Q: What is the target?

A: It is an Smr domain-containing protein from Caenorhabditis remanei, possibly just one domain of it. All structures and changes in binding discussed here are computational predictions rather than experimental observations.

Q: The target sequence is: MNFEQHQSIGIMWWLERSEVVHNSTFYAVKTALMTQVNRLHKKRKETKVKKEKKKIVDEINNKIIEFHDTYCLQNEYDLHGMTEKGALKYVEKRVNEVGHNFDLFIVTGRGKHSANGCSAIKNGLMRKFKSRVQINPRNPGELMLEKREK

The starting design, a 92-residue minibinder, is: GSEEARAQLAEYRDLLKDPEKARKFFSEVLDMEVTDEEYDVLSSALADALKQMKATDDGSFVLAGITLPADDLHEFVAGYVKDIYDAFKASQ

A model of the two together, with the target as the first chain:
């Protein structure tokens, strides 16, 4: 099934979505990265100087973006660990770059710790993209942003 | 240092050589009993990740260019077991 057929039918995309198979090396790299990110979030919470906190926030978001740009497909995004502002900015950029060609599949996370910003990311995406957003009923931490022409 | 990091890494590698201990470890991390098929997937994946991991001279660990301090090895191993389990279940 190709993306054009999936989008034009307008049916339950989460039932027809092909599973992307990643090897164990992908998950090892991702887990190692997220271990670093978790340490940075702990450091961020302990940091009181605004300028230094911003540096930590930028480092967190840049590491996750770099991982995505290196290892992930253009239409699949896992935003776990990003701050709300960083995640929304990244998604907006990707929507402008490829959102005319593909539906974008986005994992924002489930269980909520406000420090990770996962529920804030989901809510921010829903506010910004509104009817363009569809939620996977079997995994409410997974969203789709519908392809839009022009 | 370096000797301590290598000993920690060896300890996990040795854990995987004992199926009873490894299965108990996976069950504790996942808070459930694992099937024989799940055990095979988890042990194979973890062994491969530990084989690729290297201890540095300053006592850190490196995997594919990502550096983890010594204090983070357990968090990585536990997180990796969970991530592989989730990926395996999603594939069924």
């Amino acid at each position: 099934m190709n993306f054009e057929q999936h989008q034009s039918i307008g049916i339950m995309w989460w039932l027809e979505r092909s599973e992307v198979v990643h090897n164990s090396t992908f998950y090892a790299v991702k887990t190692a990265l997220m271990t670093q990110v978790n340490r940075l979030h702990k450091k961020r919470k302990e940091t009181k100087v605004k300028k230094e906190k911003k540096k930590i926030v930028d480092e967190i978001n840049n590491k996750i973006i770099e991982f995505h740009d290196t290892y992930c497909l253009q239409n699949e995004y896992d935003l776990h660990g990003m701050t709300e502002k960083g995640a929304l900015k990244y998604v907006e950029k990707r929507v402008n770059e490829v959102g005319h060609n593909f539906d974008l599949f986005i994992v924002t996370g489930r269980g909520k710790h406000s420090a990770n910003g996962c529920s804030a990311i989901k809510n921010g995406l829903m506010r910004k993209f509104k009817s363009r957003v569809q939620i996977n009923p079997r995994n409410p931490g997974e969203l789709m942003l519908e392809k839009r022409e022009k | 240092g370096s000797e301590e990091a290598r000993a920690q890494l060896a300890e996990y590698r040795d854990l995987l050589k004992d199926p009873e201990k490894a299965r108990k470890f996976f069950s504790e991390v996942l808070d459930m009993e694992v099937t024989d098929e799940e055990y095979d997937v988890l042990s194979s994946a973890l062994a491969d990740a530990l084989k690729q991991m290297k201890a540095t001279d300053d006592g850190s660990f490196v995997l594919a260019g990502i550096t983890l301090p010594a204090d983070d090895l357990h968090e990585f191993v536990a997180g990796y077991v969970k991530d592989i389990y989730d990926a395996f279940k999603a594939s069924q």

Where do they meet?

A: On a mostly helical stretch of the target, chiefly Ser24 to Arg39. The binder's second and third strands supply Leu63, Ile66 and Leu68, which lie against a hydrophobic patch including target Ala28, Val29, Ala32 and Leu33. Its fourth helix adds Phe76, Tyr80 and several polar contacts, among them a salt bridge from Asp72 to target Arg39.

Q: The first candidate mutates the binder with Leu15Ile, Ile66Val and Ala90Leu. How does it fare?

A: Predicted binding is reduced. Val66, one carbon shorter than isoleucine, still reaches target Ala32 and Gln36 but loses Val29 and Leu33. Position 15 stays off the interface, and Leu90 only grazes target Glu19. The thinner packing at 66 is a plausible cause, though not an isolated one.

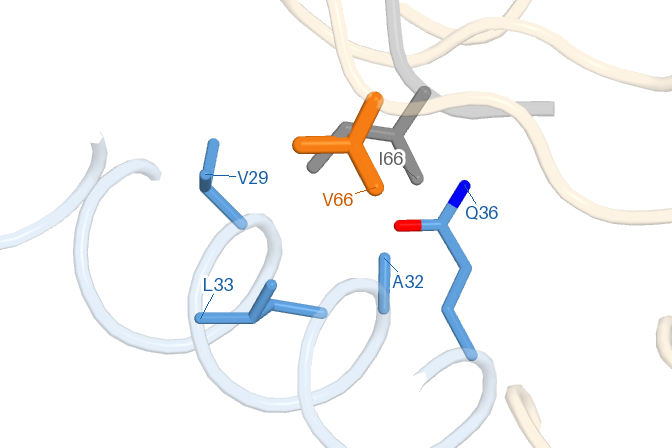
Ile66Val beside target Val29, Ala32, Leu33 and Gln36, with the old side chain gray, the new one orange and target residues blue. In every panel, a dashed line is a polar contact in that particular model; the text follows the consensus of the predictions, so the two can differ.

Q: What about Leu63Val, Leu68Val and Glu75Gln?

A: The modelled interface deteriorates. Val63 merely brushes target Ala28 and Ala32, Val68 keeps Ala32 but loses Thr35, and Gln75 gives up glutamate's packing on Thr35 and hydrogen bond to Asn38. The binder's unchanged Ile66 also loses target Leu33 and Gln36, suggesting that the strands sit less snugly.

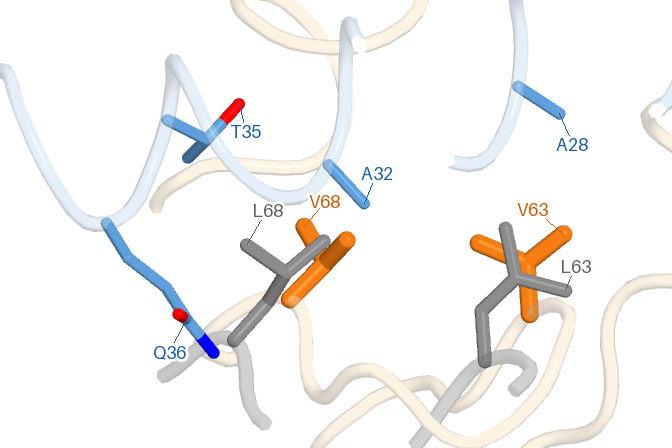
Leu68Val and Leu63Val near target Ala28, Ala32, Thr35 and Gln36.

Q: And Ile66Asn, Thr67Ser and Tyr80Gln?

A: A large predicted loss, with no reliable placement of the binder, so only the old contacts can guide us. Asn66 puts a polar amide where isoleucine covered hydrophobic target residues. Gln80 removes a ring that lay against target Tyr27, Ala28 and Thr31 and hydrogen-bonded to the Ser24 backbone. Thr67 bonded to target Gln36 through backbone, which serine could in principle preserve.

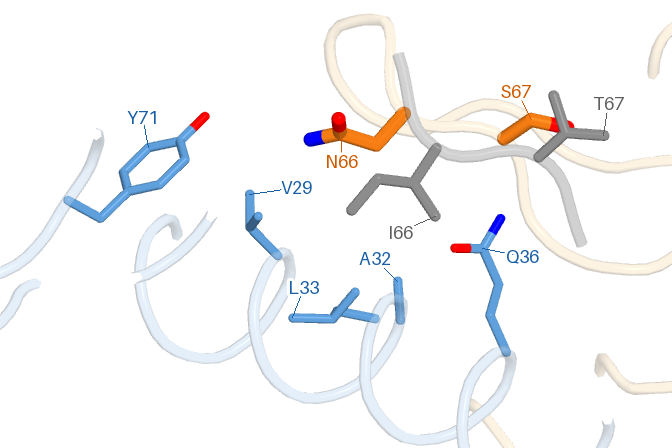
Ile66Asn and Thr67Ser overlaid on the earlier pose, near target Val29, Ala32, Leu33 and Gln36.

Q: How do Val62Ile, Ile66Val and Phe76Val do?

A: They are predicted to be very harmful, leaving the binding arrangement uncertain. Binder Val62 had no lasting target contact, while Phe76 covered target Thr31 and Ala32. Shrinking both 66 and 76 may leave too little hydrophobic surface against the target helix.

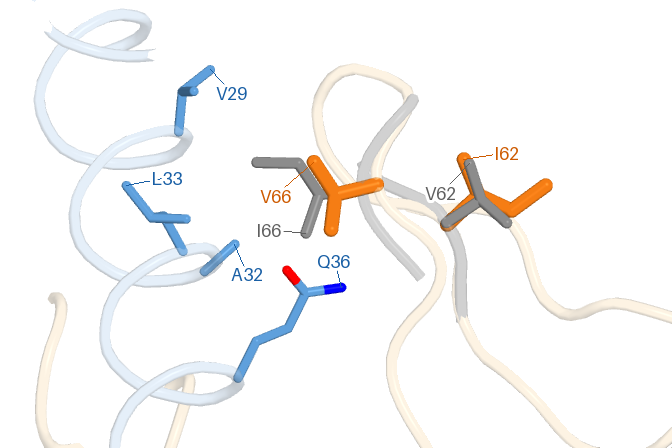
Ile66Val and Val62Ile superimposed on the earlier pose, with target Val29, Ala32, Leu33 and Gln36.

Q: What happens with Ala49Gly, Leu68Gly and Glu75Ser?

A: Predicted binding falls sharply, and no dependable complex emerges. Gly68 removes the side chain that met target Ala32 and Thr35, and Ser75 is probably too short to reach Asn38. Ala49 only skimmed target Ala28, but glycine there could loosen the binder's third helix.

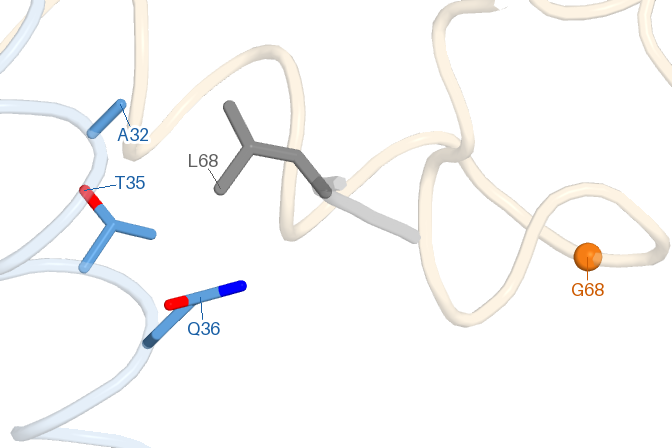
Leu68Gly laid onto the earlier pose, beside target Ala32, Thr35 and Gln36.

Q: Next, Glu75Tyr, Phe76His and Ala90Gly?

A: The modelled interface deteriorates badly, and the binder's position is unresolved. All three lie in its fourth helix. His76 offers target Thr31 and Ala32 a more polar ring, Tyr75 replaces the carboxylate that bonded to Asn38, and Gly90 may weaken the helix. Their shares cannot be separated.

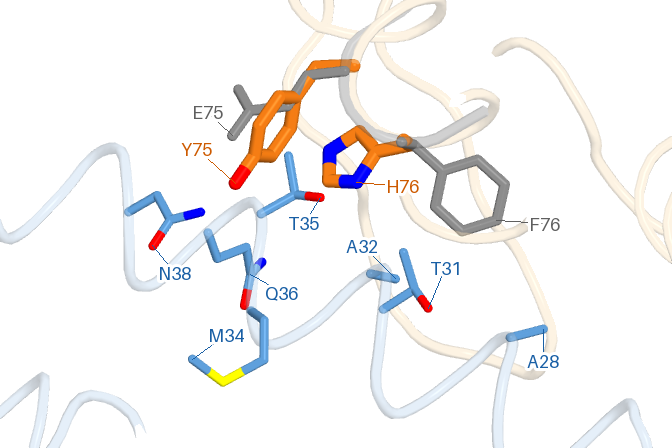
Phe76His and Glu75Tyr on the earlier pose, near target Thr31, Ala32, Thr35 and Asn38.

Q: What do Leu68Ala, Glu75Ala and Asp83Glu give?

A: A large predicted loss, without a trustworthy pose. The two alanines cut back side chains that flanked target Thr35, and Ala75 cannot hydrogen-bond to Asn38. Glu83 keeps aspartate's charge, but its extra length may disturb the hydrogen bond to target Thr31.

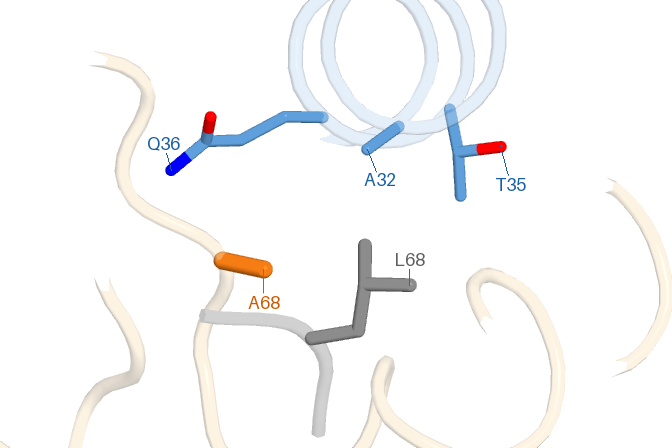
Leu68Ala with target Ala32, Thr35 and Gln36.

Q: How about Gln52Ser, Tyr80Ser and Ser91Val?

A: Predicted binding is greatly reduced, and the docking is uncertain. Binder Gln52 hardly reached target Thr25, and Ser91 had no persistent contact. Tyr80Ser is therefore the likeliest culprit: serine keeps a hydroxyl but lacks the ring that covered target Tyr27 and held that hydroxyl out toward Ser24.

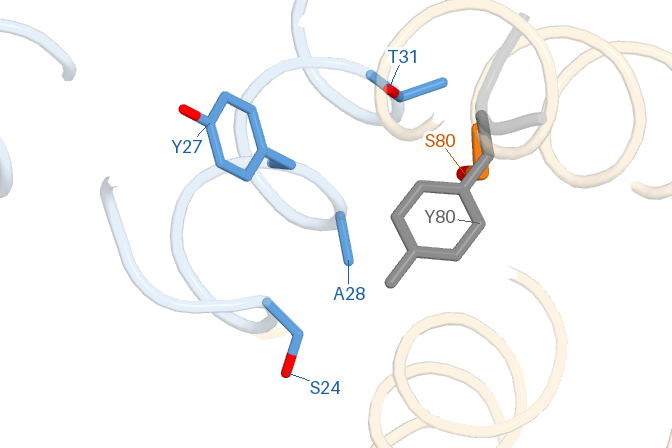
Tyr80Ser with target Ser24, Tyr27, Ala28 and Thr31.

Q: What does Ile66Tyr do alone?

A: It is predicted to be harmful. Tyrosine still packs against target Val29, Ala32 and Leu33, but no longer Gln36. A flat ring apparently fits this spot less well than branched isoleucine, despite being larger.

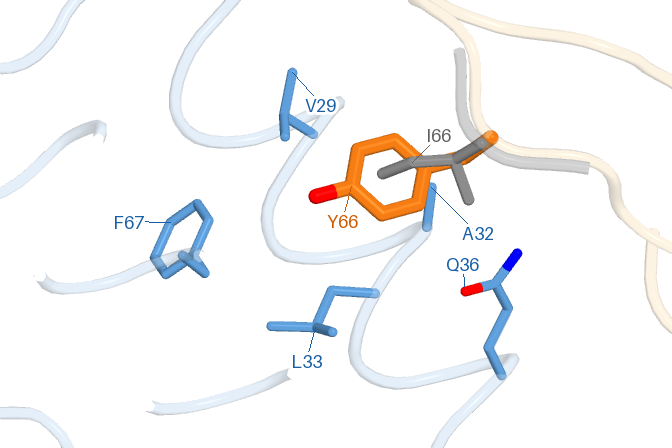
Ile66Tyr among target Val29, Ala32, Leu33, Gln36 and Phe67.

Q: And Ile66Ser alone?

A: The predicted loss is large, and the binder no longer finds a convincing placement. This single mutation shows how much the model depends on position 66. Small, polar serine presumably cannot cover the patch around target Val29 and Leu33, which tyrosine at least still reached.

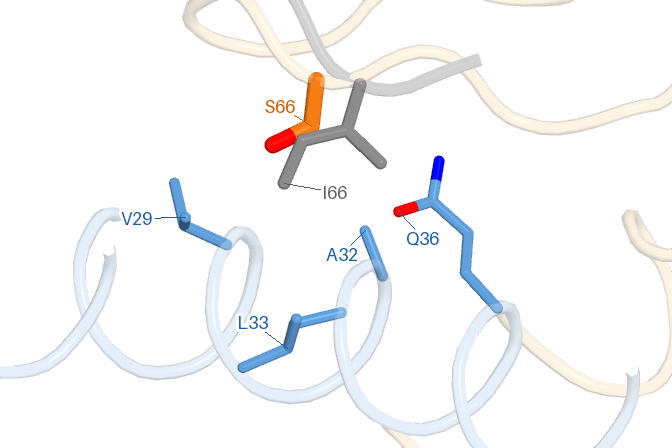
Ile66Ser facing target Val29, Ala32, Leu33 and Gln36.

Q: What about Pro69Ala?

A: A predicted gain, and this candidate replaces the starting design as the best design so far. In the loop after the binder's third strand, alanine rests against target Arg39 just as proline did. Farther away, binder Ile84 gains contact with target Ser24. Releasing proline's backbone constraint may let the fourth helix settle better, though the local contacts do not explain the gain.

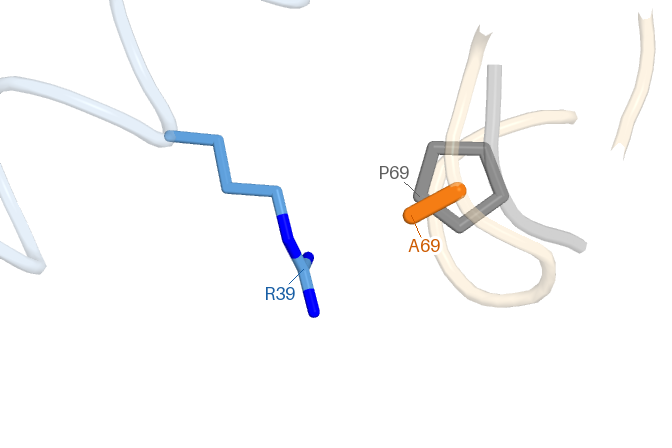
Pro69Ala next to target Arg39.

Q: With Ala69 kept, what comes of Ala49Pro, Leu68Phe and Glu75Lys?

A: Together they are predicted to be very harmful, and no credible pose remains. Proline may distort the binder's third helix, and Phe68 may crowd target Ala32 and Thr35. Lys75 reverses the charge of the residue that bonded to target Asn38, close to the positive Arg39.

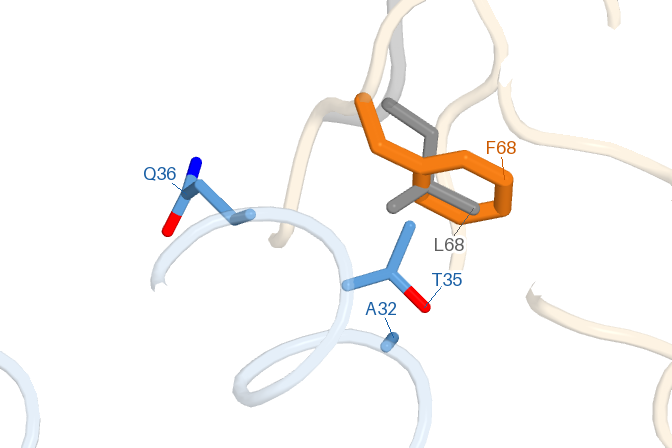
Leu68Phe against target Ala32, Thr35 and Gln36.

Q: How do Gln52Trp, Ile66Arg and Tyr80Phe compare with the best design so far?

A: Predicted binding drops steeply, with the arrangement left in doubt. Arg66 brings a charge to the hydrophobic patch, Phe80 lacks the hydroxyl for bonding to target Ser24, and Trp52 adds bulk near target Thr25. With these combined, the hydroxyl's own worth stays unknown.

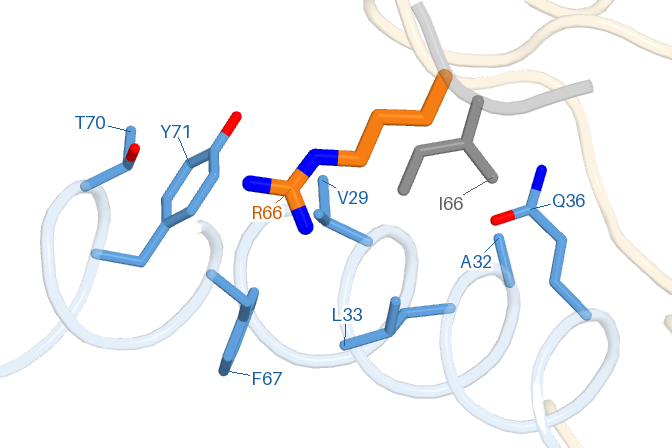
Ile66Arg overlaid on the earlier pose, with target Val29, Ala32, Leu33 and Gln36 among the residues drawn.

Q: And Ile66Trp, Tyr80Met and Ser91Leu?

A: The modelled interface deteriorates severely, giving no reliable picture of the complex. All three new side chains are hydrophobic, so that property is evidently not enough. Trp66 may be too broad for isoleucine's place, and Met80 has neither the ring that met target Tyr27 nor the hydroxyl. Ser91 had no stable contact to lose.

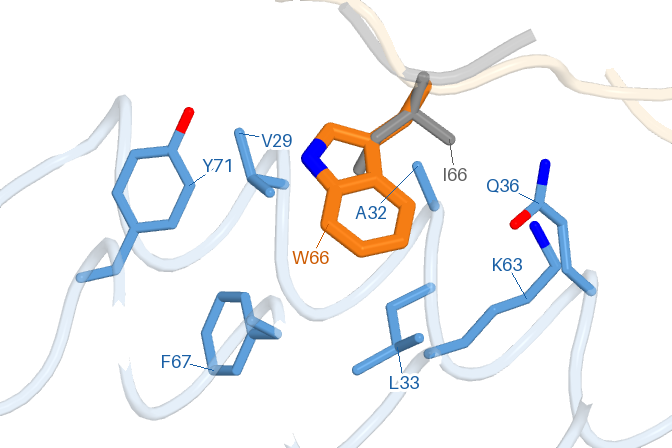
Ile66Trp near target Val29, Ala32, Leu33, Gln36 and Phe67.

Q: What of Gln52Met, Thr67Glu and Leu68Ile?

A: Predicted binding is improved, making this the best design so far. Met52 only brushes target Thr25, as glutamine did, and Glu67 keeps the backbone hydrogen bond to target Gln36. Ile68 holds target Ala32 but loses Thr35, as Val68 did, so that contact seems dispensable. Isoleucine's preference for strands might help, but the contacts do not account for the gain, and no single mutation can be credited.

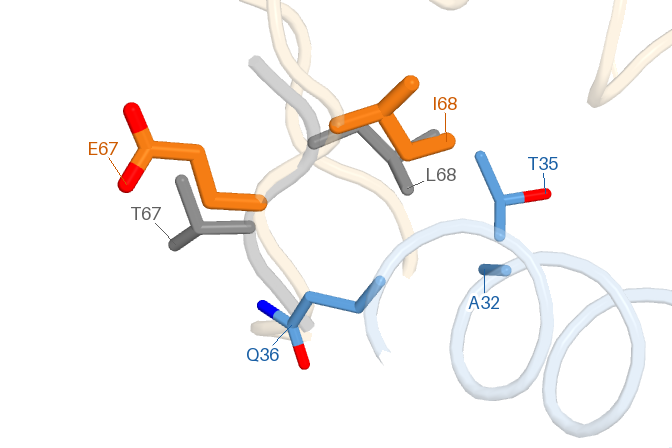
Leu68Ile and Thr67Glu beside target Ala32, Thr35 and Gln36.

Q: Which design is best overall?

A: That one, carrying Gln52Met, Thr67Glu, Leu68Ile and Pro69Ala. Its predicted gain over the start is large, and its interface is modelled with confidence.

Its sequence is: GSEEARAQLAEYRDLLKDPEKARKFFSEVLDMEVTDEEYDVLSSALADALKMMKATDDGSFVLAGIEIAADDLHEFVAGYVKDIYDAFKASQ

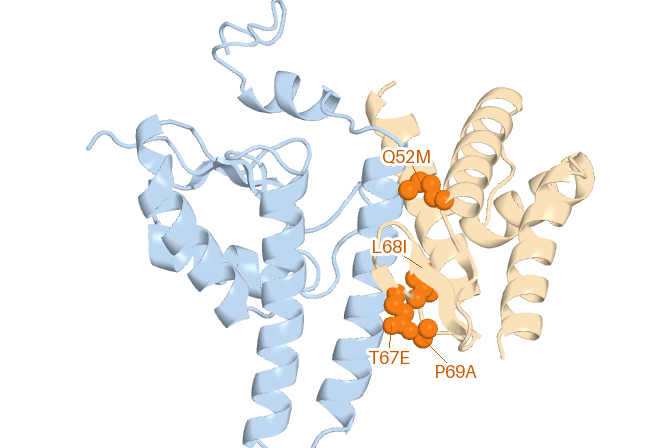
The final complex, with the target pale blue, the binder pale orange and side chains that differ from the start as orange spheres.

Q: So what does this target want from a binder?

A: The predictions favor closely fitted hydrophobic packing along its helix. The clearest case is binder Ile66, against target Val29, Ala32, Leu33 and Gln36: serine and tyrosine each do worse alone, and no other replacement appears in an improved candidate. Around it they favor Leu63 on target Ala28 and Val29, a medium aliphatic residue at 68 on Ala32, Phe76 on Thr31 and Ala32, and Tyr80 across Tyr27 with its bond to Ser24, although the evidence for these comes from combined mutations.

The best design also keeps the polar links from binder Asp72, Glu75 and Asp83 to target Arg39, Asn38 and Thr31, respectively. Position 67 bonds through its backbone and accepts glutamate, and alanine is preferred to proline at 69. The predictions argue against shrinking the central hydrophobic residues, making them polar or charged, or putting bulky rings at 66 and perhaps 68.